# Shaping a minibinder for a YceI family protein

The target is a YceI family protein from Alcaligenaceae.

Target sequence: MLKRTLAAAFFSVPFALSAATYSSLDSEQSNIQFHYQQMGVKMDGSFSGIEGDIHFDTADASNAKVKLQVKMDSVNTGSEEADSEVVKPEWFNAEAHPNALFTVTSIESKSANEFEVTGLLSIKGHEQEIRFPATVIEAENKATFTGSFSLLRGDYAIGEGVWSTFDMVANDVRVDFTIVATE

Starting binder sequence: MSKEEIKEKYEEFVEELEELYEKYKDTDDDFSDENFYIVREIVNFSDENQPALPEIIMKIRQQLVYTIYPSKPEELKEFIDELKELVDQI

Backbone model:
């Protein structure tokens, strides 16, 4: 009698095993890399100051809530001169616009771990709707979101004046992201 | 263009940068716009001629990335000297 009762009680929680909820951003494991061309040379940069609010339930992924902030003064191009330049008013204008903001507006599941994300990206006070694929990998207490998208820096007024003609710094920028969430 | 003609044009650009240096070396005046427009001419010329000399012109482009931001005449002089070394290899 006791063995059947214990077995039934201990193995009647399949409902709890069917859900994983990620509600904290791991800022230290998250990164954003960007890739551009300057004077025909391939250039790379990154942002490390990634913060925000995330709520992702694997059983209800289409209702995920994601608001991210990227500190523009966390930029690293591998050059102190370039890092000092890109925060100036002609570029990011980081004093007036210290954060890029991304807010998810919809998520469409394509497979168990592949999604189409739509959201609003605001840089330097200019907002654009973007849509891109994202892949999710779960391991223990983490969900890792990866993907890439392209943007046109001119749509965000990044590089004004002499820089606005795109012949010295190309308009196309590719962004690669890794966003880590924990339970 | 021939390799010799390409080299001569890069030597002319180096001379333009040297003239810029001489104009500003004893001043605190801002030369950034003048430097930018010279470097842009070099980039345009490099775009037209890269198929002829792809490896050395790519090295020149990589050096131009550092030449565009000098804030002081001494920095411009240093970058001019580095650019001259590359042009000599043509």
């Amino acid at each position: 009698m006791l063995k059947r009762t214990l077995a039934a009680a201990f193995f009647s929680v399949p409902f709890a095993l069917s859900a994983a909820t990620y509600s904290s951003l791991d800022s230290e494991q998250s990164n954003i890399q960007f890739h551009y061309q300057q004077m025909g040379v391939k250039m790379d940069g990154s942002f490390s100051g990634i913060e925000g609010d995330i709520h992702f339930d694997t059983a209800d992924a289409s209702n995920a809530k994601v608001k991210l902030q990227v500190k523009m003064d966390s930029v690293n191009t591998g050059s102190e001169e370039a890092d000092s330049e890109v925060v100036k008013p002609e570029w990011f204008n980081a004093e007036a616009h210290p954060n890029a903001l991304f807010t998810v507006t919809s998520i469409e599941s394509k497979s168990a771990n592949e999604f189409e994300v739509t959201g609003l990206l605001s840089i330097k006070g200019h907002e654009q709707e973007i849509r891109f694929p994202a892949t999710v990998i779960e391991a223990e207490n983490k969900a890792t979101f990866t993907g890439s998208f392209s943007l046109l820096r001119g749509d965000y007024a990044i590089g004004e004046g002499v820089w606005s003609t795109f012949d010295m710094v190309a308009n196309d920028v590719r962004v690669d992201f890794t966003i880590v969430a924990t339970e | 263009m021939s390799k010799e003609e390409i080299k001569e044009k890069y030597e002319e650009f180096v001379e333009e940068l040297e003239e810029l240096y001489e104009k500003y070396k004893d001043t605190d005046d801002d030369f950034s716009d003048e430097n930018f427009y010279i470097v842009r001419e070099i980039v345009n010329f490099s775009d037209e001629n890269q198929p002829a000399l792809p490896e050395i012109i790519m090295k020149i482009r990589q050096q131009l990335v550092y030449t565009i931001y000098p804030s002081k005449p001494e920095e411009l002089k240093e970058f001019i000297d580095e650019l001259k070394e590359l042009v000599d290899q043509i």

All structures and outcomes here come from comparing computed predictions, and none has been measured.

## Helix 3 beside the target's Met39

What happens when L64N puts a polar amide in place of a leucine on the binder's helix 3? The variant ranks far lower than the starting design, which remains the template. Leu64 only grazes the target's Met39, yet with asparagine the prediction finds no reliable binding arrangement. So light a contact hardly explains the loss, and leucine may also support the binder's own fold.

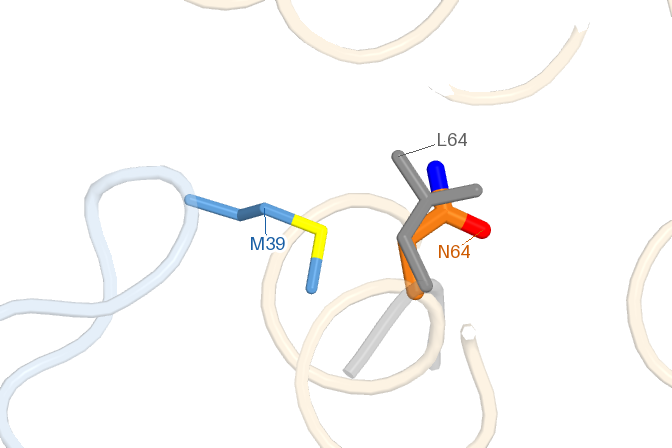
L64N laid onto the template's pose, with the old side chain in gray, the new one in orange and the target's Met39 in blue. Only one of the repeated predictions is pictured each time, with dashes for its possible hydrogen bonds; only those that persist from model to model count as bonds in the text.

What about L64I, which keeps both size and hydrophobicity? It is a poorer predicted binder. Ile64 rests more fully against the target's Met39, and new contacts appear, including a hydrogen bond from the binder's Val65 backbone to the target's Gln38. However, the binder's Val43, Gln62 and Val65 lose their packing against the target's Met168, Val41 and Gln38, respectively. Branching near the backbone may disturb the surrounding fit.

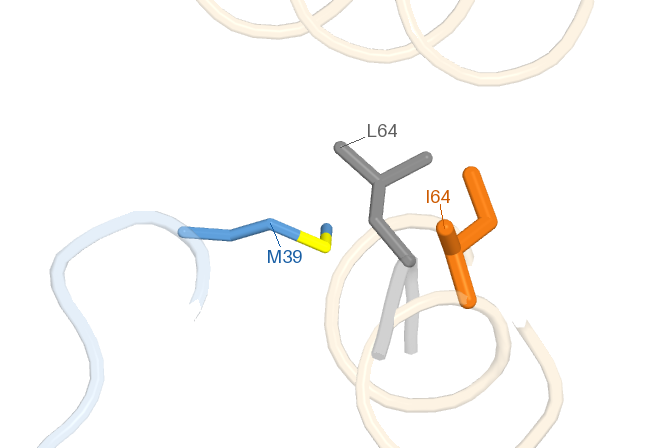
L64I beside the target's Met39.

How does a larger, aromatic side chain fare in L64F? The modelled interface deteriorates sharply, leaving the binder's placement uncertain. Hydrophobicity alone seems insufficient here, and leucine's shape probably matters too.

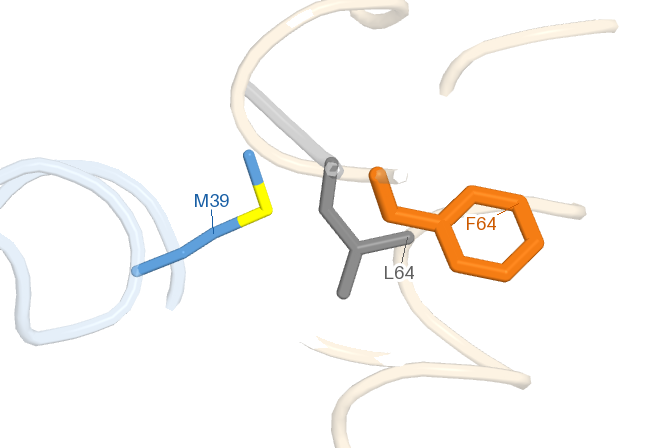
L64F with the target's Met39.

## Helices 2 and 3 against the target's loops

What does an added hydroxyl do in F36Y, on the binder's helix 2? The design ranks lower. Like phenylalanine, Tyr36 lies against the target's Val162, Trp163 and Met168, and it adds a hydrogen bond to the Val162 backbone. The binder's Val65 gains a backbone hydrogen bond to the target's Gln38 but loses contact with Met39. Possibly the new bonds do not repay the cost of placing a hydroxyl in a nonpolar patch.

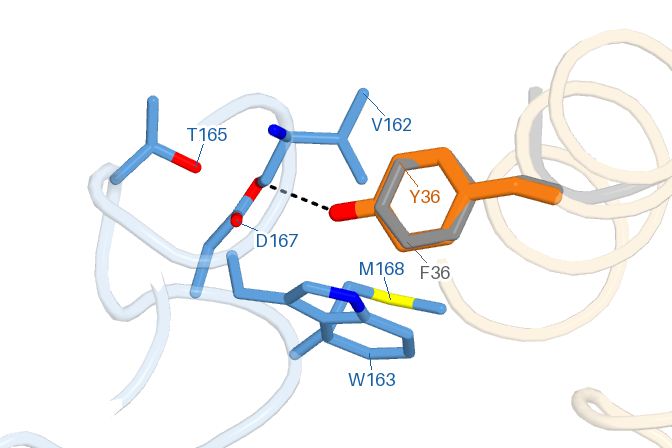
F36Y among the target's Val162, Trp163, Thr165, Asp167 and Met168.

What follows from reversing a charge on helix 3 with R61E? The variant is expected to be a weaker binder. Arg61 donates a hydrogen bond to the backbone of the target's Met39. A glutamate side chain is shorter and cannot donate that bond, which may be why no dependable pose emerges.

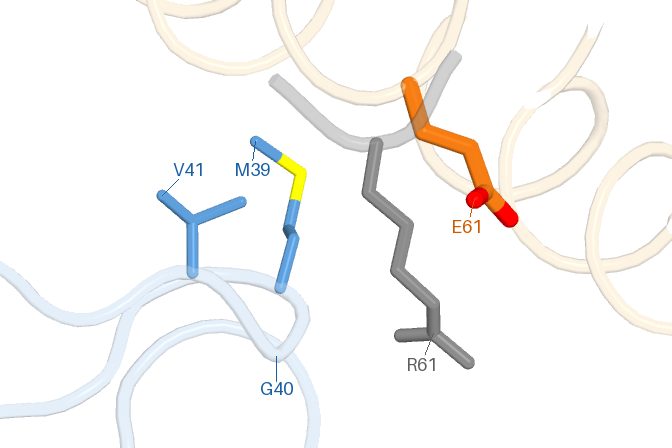
R61E near the target's Met39, Gly40 and Val41.

Further along helix 3, how does I68S compare with the template? It is a far poorer predicted binder. Ile68 leans on the target's Met39, whereas the serine variant has no well-defined position on the target. A small polar group probably cannot supply the same hydrophobic cover.

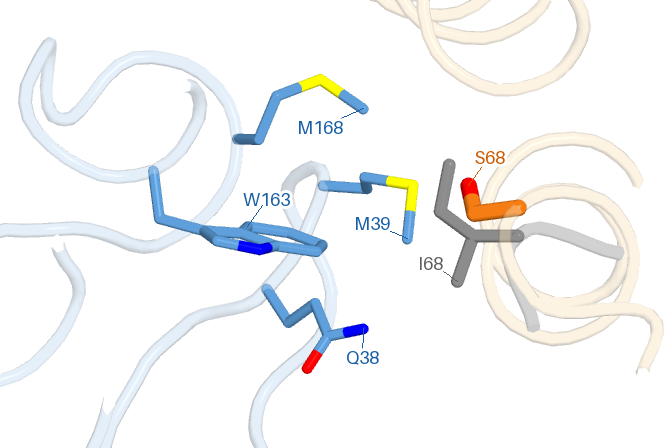
I68S laid onto the template's pose, with the target's Gln38, Met39, Trp163 and Met168.

And V43T, which exchanges a methyl for a hydroxyl on helix 2? It ranks far lower. The binder's Val43 nestles against the target's Met39 and Met168, and with threonine the prediction cannot settle on a docking. The two side chains have nearly the same shape, so a hydroxyl at this particular spot, perhaps lacking a partner, is the likely cost.

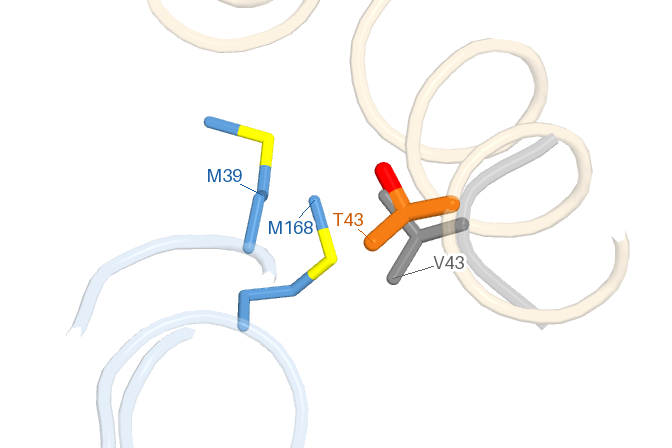
V43T laid onto the template's pose, with the target's Met39 and Met168.

## The loop after helix 3

What does S71K do in this binder loop? The design ranks higher and becomes the template. Neither serine nor lysine keeps a lasting contact with the target, so the contacts leave the gain unexplained.

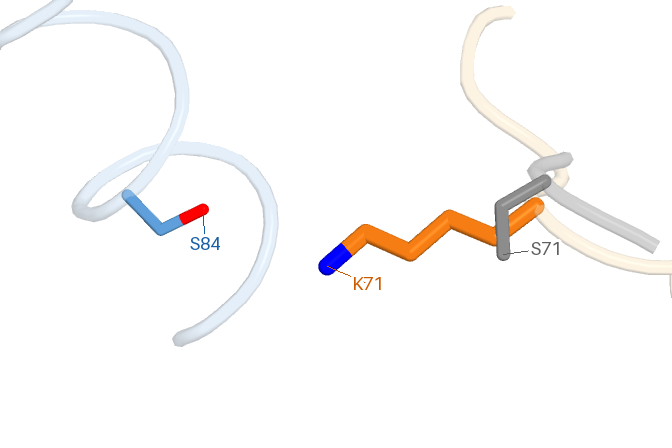
S71K with the target's Ser84.

## Helix 2 around the target's Met168

With Lys71 in place, how does V43N fare? The modelled interface improves, and Asn43 is carried forward. It keeps valine's packing against the target's Met39 and Met168 and adds a hydrogen bond to the backbone of the target's Asp167. The binder's Leu64 also settles against Met39. The amide may reach a partner that threonine's hydroxyl could not, although the two were tried on different templates.

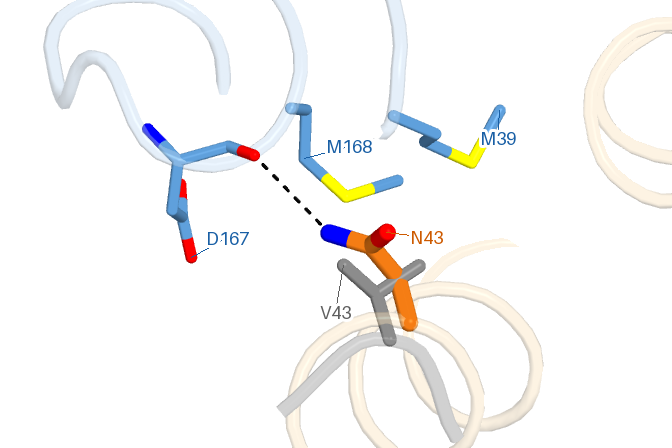
V43N among the target's Met39, Asp167 and Met168.

What does F36Y do on this template? It gives a far poorer predicted binder. Phe36 sits against the target's Val162, Trp163 and Met168, while the tyrosine variant cannot be placed with any certainty. Both trials of this replacement suggest that the patch prefers a wholly nonpolar ring.

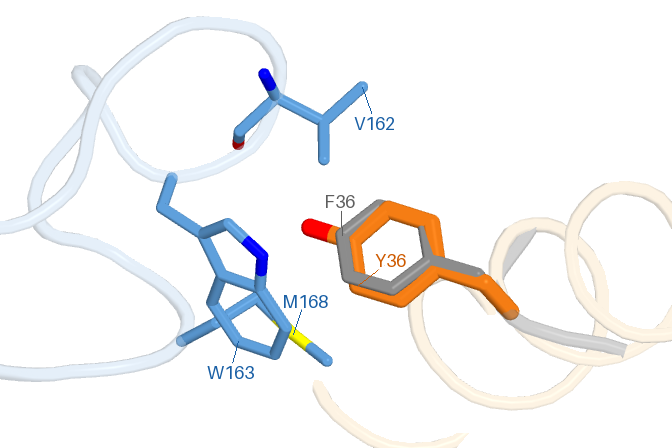
F36Y laid onto the template's pose, with the target's Val162, Trp163 and Met168.

## Around the target's Glu81 and Asp167

What happens when F79R trades a ring for a positive charge on helix 4? The variant is expected to be a stronger binder, and it becomes the template. Phe79 has no persistent partner on the target, but Arg79 forms a salt bridge with the target's Glu81, and the binder's Tyr66 now meets the target's Ser79. These gains apparently outweigh the loss of hydrogen bonds from the binder's Arg40 to the target's Thr165 and from its Asn43 to the target's Asp167 backbone.

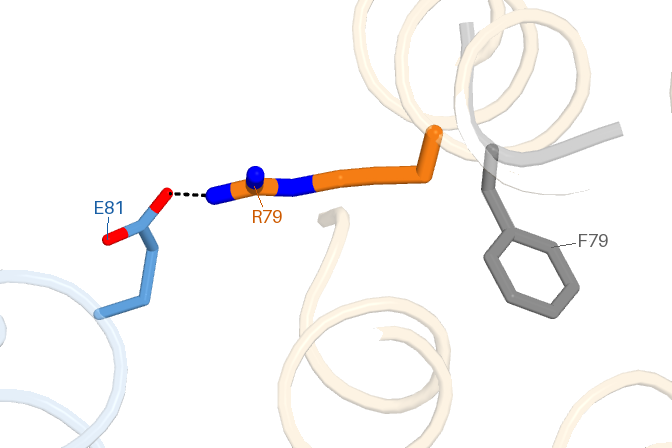
F79R with the target's Glu81.

Back on helix 2, what is the effect of R40H? The ranking is about the same, and the template keeps Arg40. Both side chains lie against the target's Met168, and histidine replaces the salt bridge to the target's Asp167 with a hydrogen bond. Packing plus a polar link seems sufficient, even without a full charge.

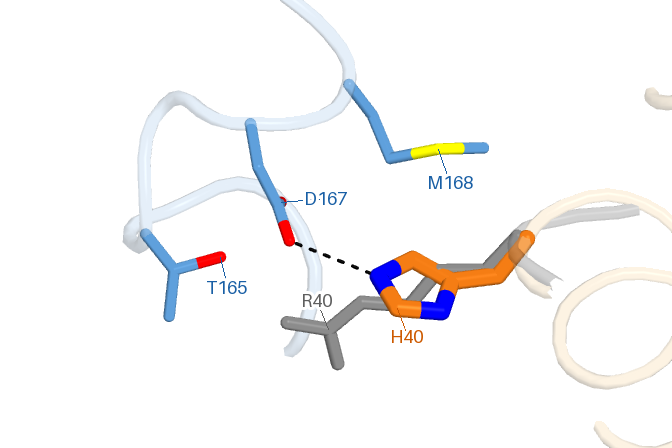
R40H near the target's Thr165, Asp167 and Met168.

How does E75R, a charge reversal on helix 4, compare? The modelled interface is essentially as good as before, and the replacement is not kept. Glu75 makes no regular contact with the target, whereas Arg75 forms a salt bridge with the target's Glu81. That carboxylate already pairs with the binder's Arg79 in the template, so another partner may add little.

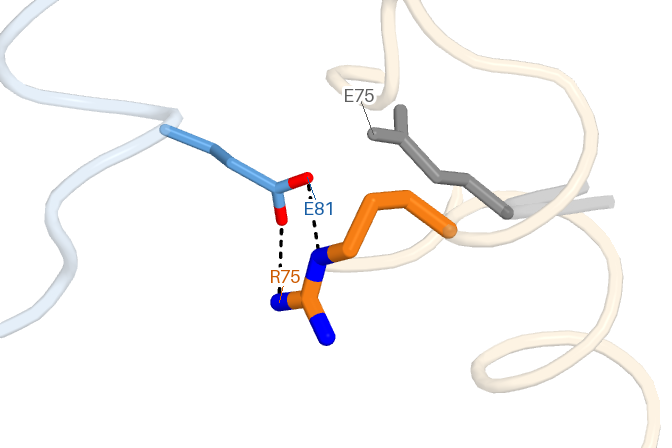
E75R with the target's Glu81.

## The binder's positions 64 and 43

What does L64N do with Lys71, Asn43 and Arg79 present? It ranks far lower. Leucine's light touch on the target's Met39 disappears, the binder shifts, and its Tyr66 leaves the target's Ser79. This again suggests that Leu64 helps hold the binding surface in shape.

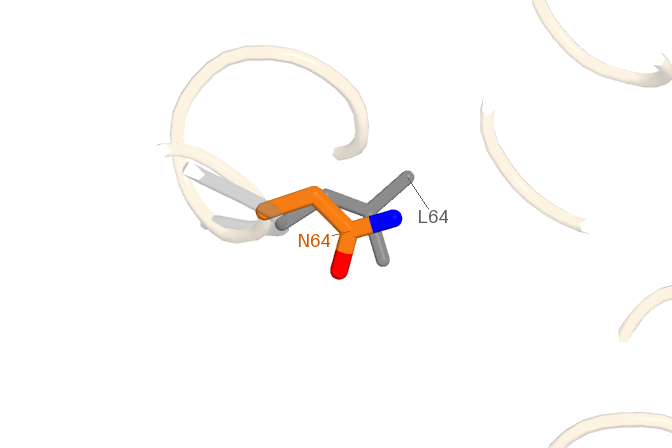
L64N with the old binder laid onto the new pose and no target residue near enough to draw.

What about a longer, charged side chain on helix 2, as in N43R? The modelled interface deteriorates. Arg43 gains a salt bridge to the target's Asp167 and a hydrogen bond to its backbone. It still touches the target's Met39 but gives up asparagine's contact with Met168, and the binder's Val65 loses Met39. Covering both methionines appears to be worth more than the added polar bonds.

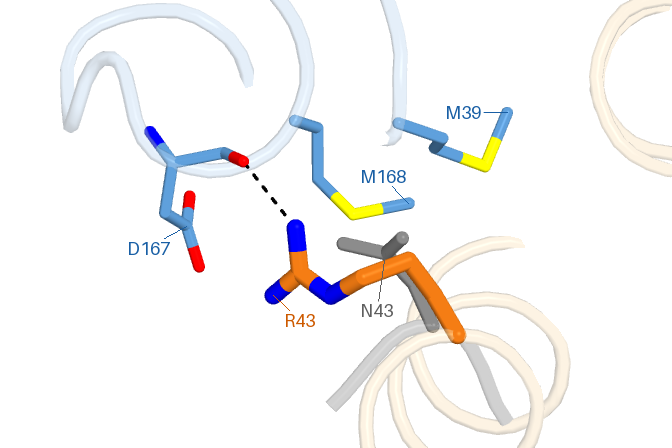
N43R among the target's Met39, Asp167 and Met168.

## Along helix 4

What comes of reversing the binder's charge with E78K? The design ranks about level with the template, which stays unchanged. Neither glutamate nor lysine engages the target consistently, so added positive charge does not seem to help by itself.

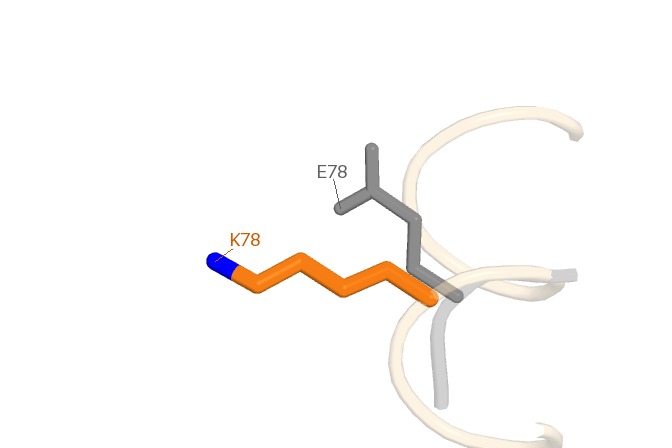
E78K, with no target residue near enough to draw.

## The whole interface

The best design carries S71K, V43N and F79R. It is a far better predicted binder than the start, and its interface is modelled with confidence.

Its sequence: MSKEEIKEKYEEFVEELEELYEKYKDTDDDFSDENFYIVREINNFSDENQPALPEIIMKIRQQLVYTIYPKKPEELKERIDELKELVDQI

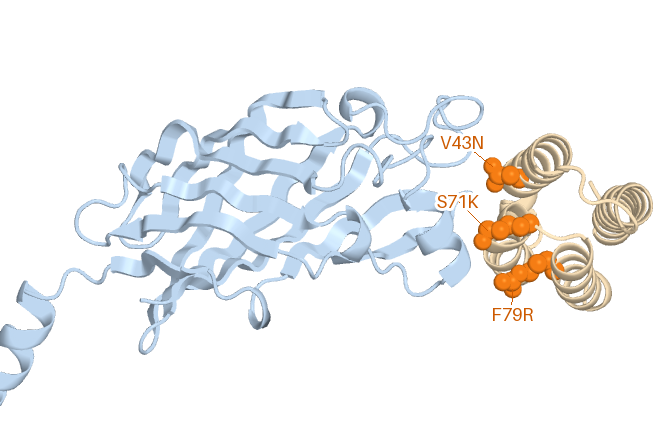
The final complex, with the target in pale blue, the binder in pale orange and the side chains that differ from the start as orange spheres.

What, then, does this target want? The predictions favor close packing around its Met39, Trp163 and Met168. On the binder's helix 2, that means a nonpolar ring at Phe36, Val39 against the target's Met39, and Asn43 touching both methionines. On helix 3, Val65 covers the target's Gln38, Met39, Val41 and Met43, while Ile68 now meets its Trp163. Leucine is preferred at binder position 64 despite its slight contact.

Around this patch, the predictions favor polar groups with a partner: the binder's Arg61 for the target's Met39 backbone, arginine or histidine at binder position 40 for the target's Asp167, and the binder's Arg79 for the target's Glu81. The binder's Tyr69, never varied, bonds to the target's Gln38, and its Lys71 helps for reasons the contacts do not show.

In the binder, the predictions argue against tyrosine at 36, threonine or arginine at 43, glutamate at 61, serine at 68, and asparagine, isoleucine or phenylalanine at 64. They give no automatic reward for an extra hydrogen bond or salt bridge, especially where packing against the target's methionines is lost.